The target is methylated-DNA--protein-cysteine methyltransferase from Sphingobacteriia.

Target sequence: MFSSSIQSPIGVISIKADEEYVYCISCKEQEPEEFPSSSALTDLAAKQLNEYFEGRRSSFDFPIAQQGTDFQQSVWQELLNIPPGYPISYAALSRRMGTPLAIRAIAAANGRNNLMIVVPCHRVIGSSGTLVGYAGGLWRKKWLLEHEARMMQIGQLNLL

Starting minibinder sequence: SKEVRALENIILDELDLDIDDVEEVLKTPDMQKFKNDVLALGKDATNADAVAVLKKILGKDAKDDTEEDIQDLAAFLLTAVRWWRAKNQ

Predicted complex (target, then binder):
Amino acid sequence: MFSSSIQSPIGVISIKADEEYVYCISCKEQEPEEFPSSSALTDLAAKQLNEYFEGRRSSFDFPIAQQGTDFQQSVWQELLNIPPGYPISYAALSRRMGTPLAIRAIAAANGRNNLMIVVPCHRVIGSSGTLVGYAGGLWRKKWLLEHEARMMQIGQLNLL
Amino acid sequence: SKEVRALENIILDELDLDIDDVEEVLKTPDMQKFKNDVLALGKDATNADAVAVLKKILGKDAKDDTEEDIQDLAAFLLTAVRWWRAKNQ
Repeated sequence: MFSSSIQSPIGVISIKADEEYVYCISCKEQEPEEFPSSSALTDLAAKQLNEYFEGRRSSFDFPIAQQGTDFQQSVWQELLNIPPGYPISYAALSRRMGTPLAIRAIAAANGRNNLMIVVPCHRVIGSSGTLVGYAGGLWRKKWLLEHEARMMQIGQLNLL
Repeated sequence: SKEVRALENIILDELDLDIDDVEEVLKTPDMQKFKNDVLALGKDATNADAVAVLKKILGKDAKDDTEEDIQDLAAFLLTAVRWWRAKNQ
């Protein structure tokens, strides 16, 4: 088991991996456990997260895995399809998953996401614009959404 | 009303959902059918009633769902129907 951490505008971010997969990205105050050593994988994840916070990266290509039911895995997979800067509602995500049944379970699955930012549960908001909930606190969710909006608007302004 | 506000507080605070999302979900055809079937049972419809209605609507599409997941979803949807009834009476 390996770990790295980075300083960020939303606090210290902890990154944990085994030899094959990053399995946890979280706020250090919520997940204070550390391992004695980093790895090439945790260092790669730290580098890409630094690039994200600097506004130079919007997607990640290091291997990730997290434990969950088949349904939770389906939710997290659908979250990966939500682009930065274009958050969607819980109702819209349930429609993408093919059933209104998903809406209650989506809220639960977002709360169990262990891979913050990379599996972008922060990109699901209430239809009225409410932030609803976020394991790292609503101020972090707001910061991430505003960061991604700035990153995408700069690119889109060049197209207009 | 007190009942509408209490149900909205449950939905936001205990179920982690925005009321506008719940309203949008209720407008879908399957959830309109759920709502109408539960309303037809009357204001005393139980969680067991809601489970039975939900299973009828899901049919075989629910084979990946556990009984616990079905019961949790039915309880949520019953709360949503009660909110709708209280708001629209």

All structures and binding outcomes here are computed predictions, and none has been measured.

What happens when the starting binder takes D20→G and I57→T?

Prediction: The variant is predicted to bind better and becomes the parent sequence. Position 20, in binder helix 2, only grazes target S127 and S128 before and after, while position 57, in helix 4, makes no steady contact. Binder D18 gains a hydrogen bond to the backbone of target S127, and binder D72 stops packing against target R104. Glycine may let the neighboring binder loop settle, but neither edit is tested alone.

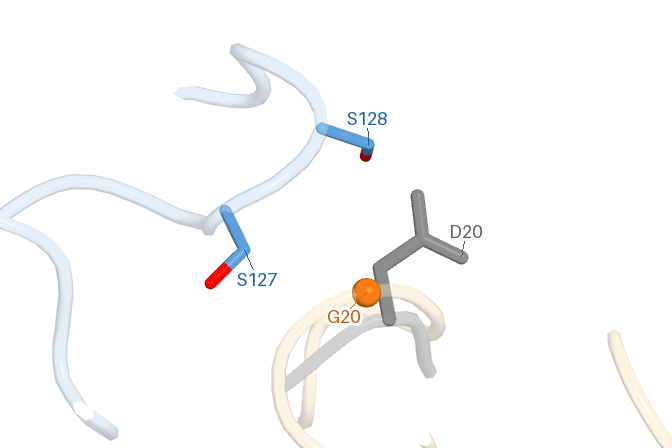
D20→G beside target S127 and S128, with the old side chain gray, the new one orange and target residues blue. Throughout, dashed lines are the polar contacts of just the one model drawn; the text goes by what most predictions agree on, which may be fewer bonds.

How does D72→N in binder helix 6 fare?

Prediction: It is predicted to bind worse. Aspartate forms a salt bridge with target R104, whereas asparagine only brushes it. The side chains are similar in size, so the lost negative charge is the likely cause.

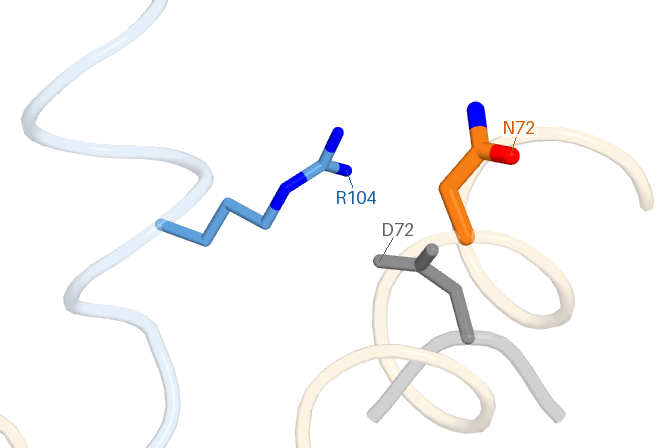
D72→N beside target R104.

What follows from L15→Y in binder helix 1 with T28→F in a loop?

Prediction: Much worse binding is expected, and the variant cannot be placed reliably. In the parent sequence, the L15 backbone hydrogen-bonds to target R104, and T28 lightly touches target P100. Either new ring might crowd the interface.

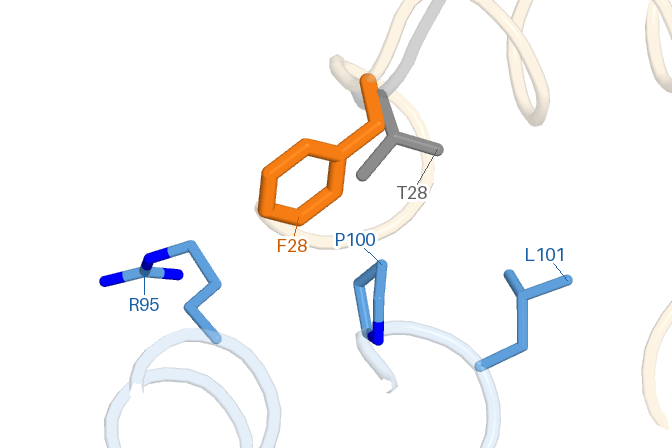
T28→F, overlaid on the parent's pose, near target R95, P100 and L101.

What if the binder carries L58→F and D72→A?

Prediction: This pair is predicted to bind worse. F58, in helix 4, rests against target L101, which leucine only skimmed, but A72 gives up the salt bridge to target R104. Given the D72→N result, that loss plausibly outweighs any benefit from added packing.

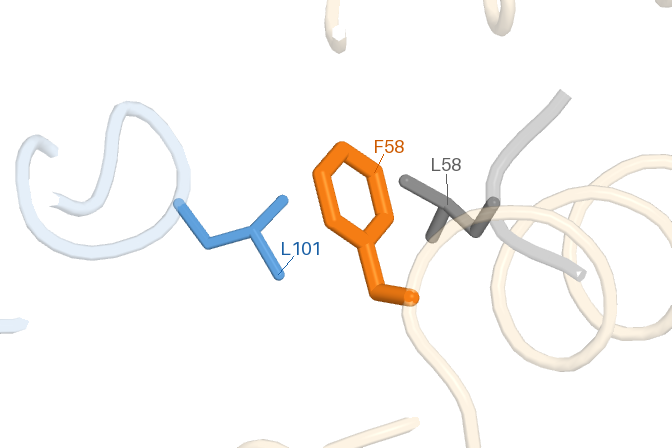
L58→F beside target L101.

How do G20→S and D21→Y in binder helix 2 affect binding?

Prediction: The variant is predicted to bind far worse, with no dependable pose. In the parent sequence, D21 nestles among target Y90, A91, I103 and S127, hydrogen-bonding to the backbones of A91 and S127 and to the S127 side chain. A bulky tyrosine probably cannot reproduce this compact carboxylate's bonds, although the serine may also contribute.

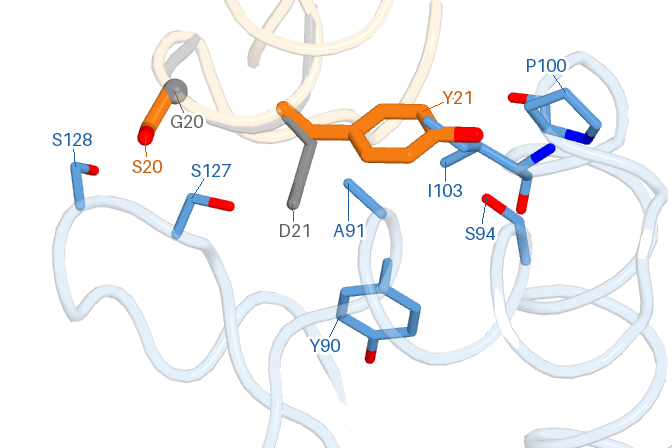
G20→S and D21→Y, overlaid on the parent's pose, near target Y90, A91, I103, S127 and S128.

What comes of combining L15→F and L73→M in the binder?

Prediction: Together they are predicted to bind far better, giving a new parent sequence. F15 keeps the backbone hydrogen bond to target R104 and now also packs against that residue. In helix 6, M73 reaches target A102 and A105, where leucine had only a glancing contact with target L101. Binder L17 also gains contact with target A107. A flat ring and a flexible nonpolar chain may fit this surface more closely, though their separate shares are unknown.

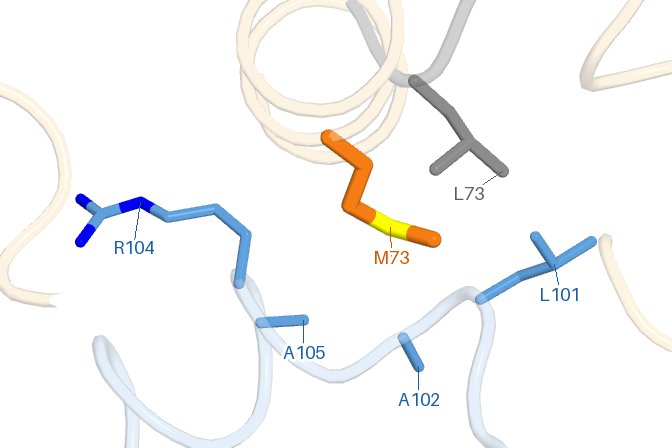
L73→M among target L101, A102, R104 and A105.

Where do D16→K and D72→K leave the binder?

Prediction: Computed binding is much worse, and no reliable arrangement emerges. In the parent sequence, loop residue D16 sits loosely beside target R104, V132 and G133, while D72 forms its salt bridge with R104. Lysines near that arginine would probably repel it, but the damage cannot be assigned to either edit.

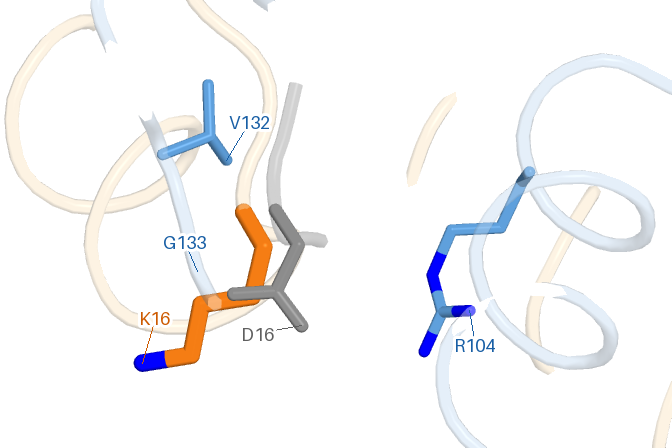
D16→K near target R104, V132 and G133.

What does L17→W do in the loop after binder helix 1?

Prediction: It is predicted to bind far worse. Leucine fits among target Y90, I103, R104 and A107, while the tryptophan variant has no trustworthy placement. The large ring is probably too much for this pocket.

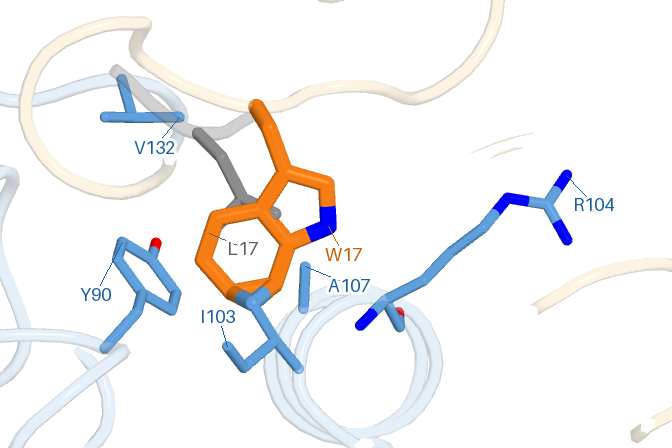
L17→W among target Y90, I103, R104, A107 and V132.

How does the binder respond to F15→D and F34→V?

Prediction: Much worse binding is predicted. D15 gains a salt bridge to target R104 but loses the backbone hydrogen bond. In helix 3, V34 loses phenylalanine's faint contact with target L101. Binder L12 and L17 also lose packing against target V132 and A107, respectively. Removing the rings may loosen the interface or the binder's own fold by more than a new charge pair can offset.

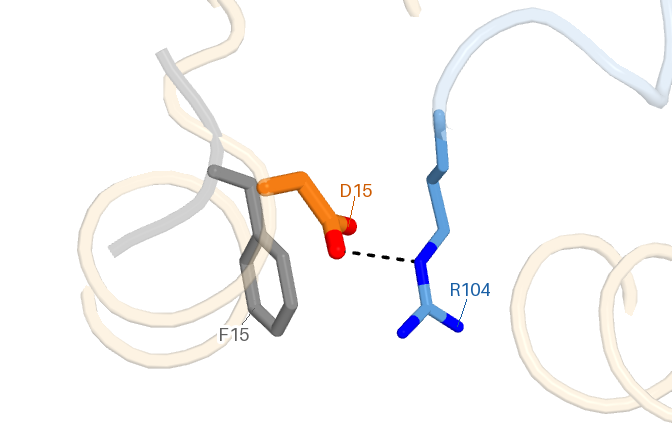
F15→D beside target R104.

What is the effect of L12→K in binder helix 1 with M73→L?

Prediction: This variant is predicted to bind far worse. K12 still lies against target V132, but L73 contacts target R104 instead of A102 and A105, and binder L54 and L58 lose their packing with target L101. Both a charge beside valine and the loss of methionine's reach could be costly.

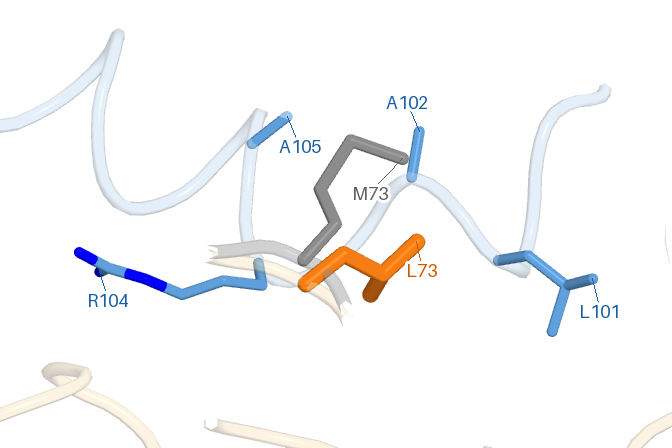
M73→L among target L101, A102, R104 and A105.

What happens with L17→S in the binder?

Prediction: Binding is predicted to be much worse, and the pose becomes uncertain. Small, polar serine probably cannot fill leucine's place against target Y90, I103, R104 and A107. Alongside the tryptophan result, this suggests a need for a medium-sized nonpolar side chain.

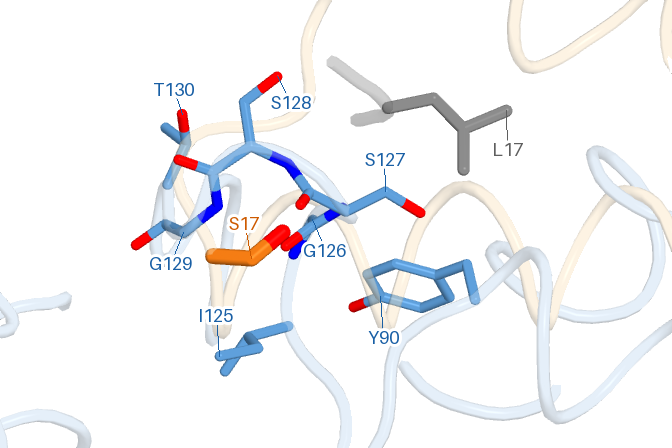
L17→S, overlaid on the parent's pose, with target Y90 and the loop from I125 to T130.

Does T28→I change how the binder fares?

Prediction: It is predicted to bind worse. Isoleucine keeps threonine's contact with target P100 and adds target L101. However, binder L54 and T57 stop packing against L101, and binder D21 loses its hydrogen bond to the target A91 backbone. The larger side chain may gain locally while shifting other contacts out of place.

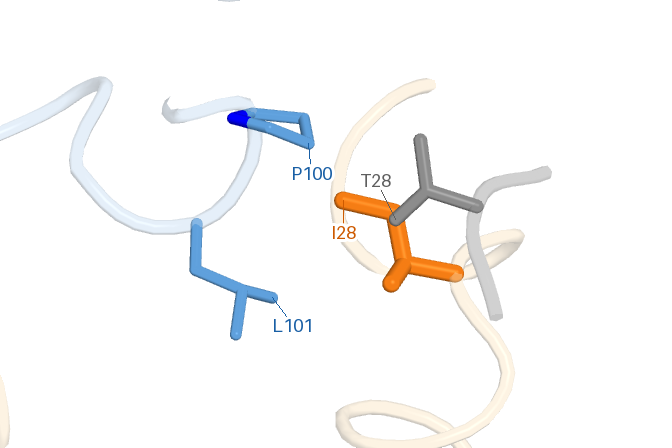
T28→I beside target P100 and L101.

What about V25→L in binder helix 2?

Prediction: Better binding is predicted, and this variant becomes the parent sequence. Valine lies against target I103, whereas leucine meets target P100. The longer side chain may suit this nonpolar patch, though the exchange of contacts does not itself explain the gain.

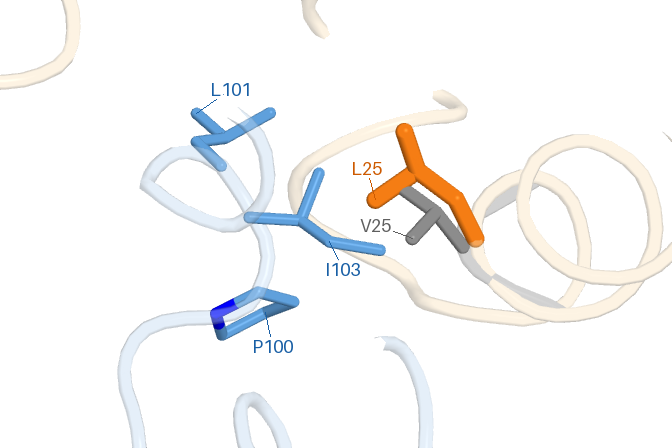
V25→L near target P100, L101 and I103.

How do the binder loop edits L17→M and D18→G play out?

Prediction: The variant is predicted to bind far worse and has no reliable pose. In the parent sequence, L17 fills its pocket, while D18 lies along target G126, S128 and T130, hydrogen-bonding to T130 and the backbones of S127 and S128. Glycine has no side chain to make such bonds, a likely cost, and methionine's own effect is unresolved.

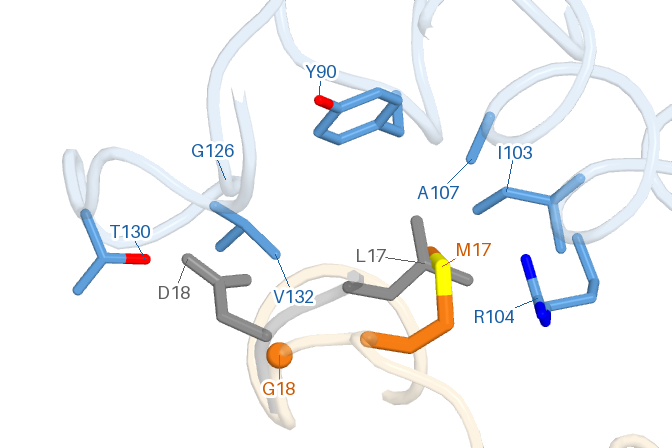
L17→M and D18→G near target Y90, I103, R104, A107, G126 and T130.

What results from D18→V and G20→T in the binder?

Prediction: Modelled binding is much worse, with the binder's placement in doubt. Valine cannot supply aspartate's hydrogen bonds to target S127, S128 and T130. The parent's G20 backbone also hydrogen-bonds to target S128, a close approach that threonine might obstruct. Either edit could be responsible.

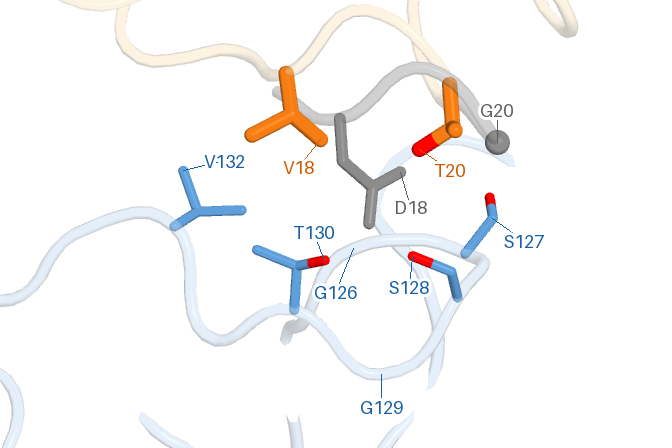
D18→V and G20→T along the target loop from G126 to T130.

The best design overall carries D20→G, I57→T, L15→F, L73→M and V25→L, and is predicted to bind far better than the start.

Final sequence: SKEVRALENIILDEFDLDIGDVEELLKTPDMQKFKNDVLALGKDATNADAVAVLKKTLGKDAKDDTEEDIQDMAAFLLTAVRWWRAKNQ

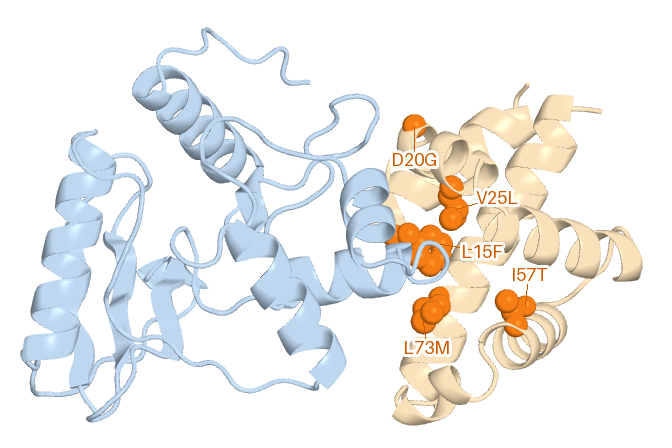
The final complex, with the target pale blue, the binder pale orange and side chains that differ from the start as orange spheres.

The predictions favor a binder that meets the target loop from G126 to T130 with compact hydrogen-bond acceptors: aspartates at binder positions 18 and 21, with glycine at 20. Around target R104, they favor a negative charge at binder position 72. In the final model, binder D16 also forms a salt bridge with that arginine, as binder E24 does with target R95.

Nonpolar contacts appear to depend on fit. The favored binder has leucine at 17 against target Y90, I103 and A107, and leucine at 25 and the modest threonine at 28 against target P100. Binder F15 and M73 are favored as a pair, covering target R104, A102 and A105.

The predictions argue against a very large or a small polar side chain at binder position 17, a neutral one at 72, and more bulk at 28. On the less direct evidence of paired edits, they also discourage replacing binder D18 or D21, or bringing positive charges near target R104.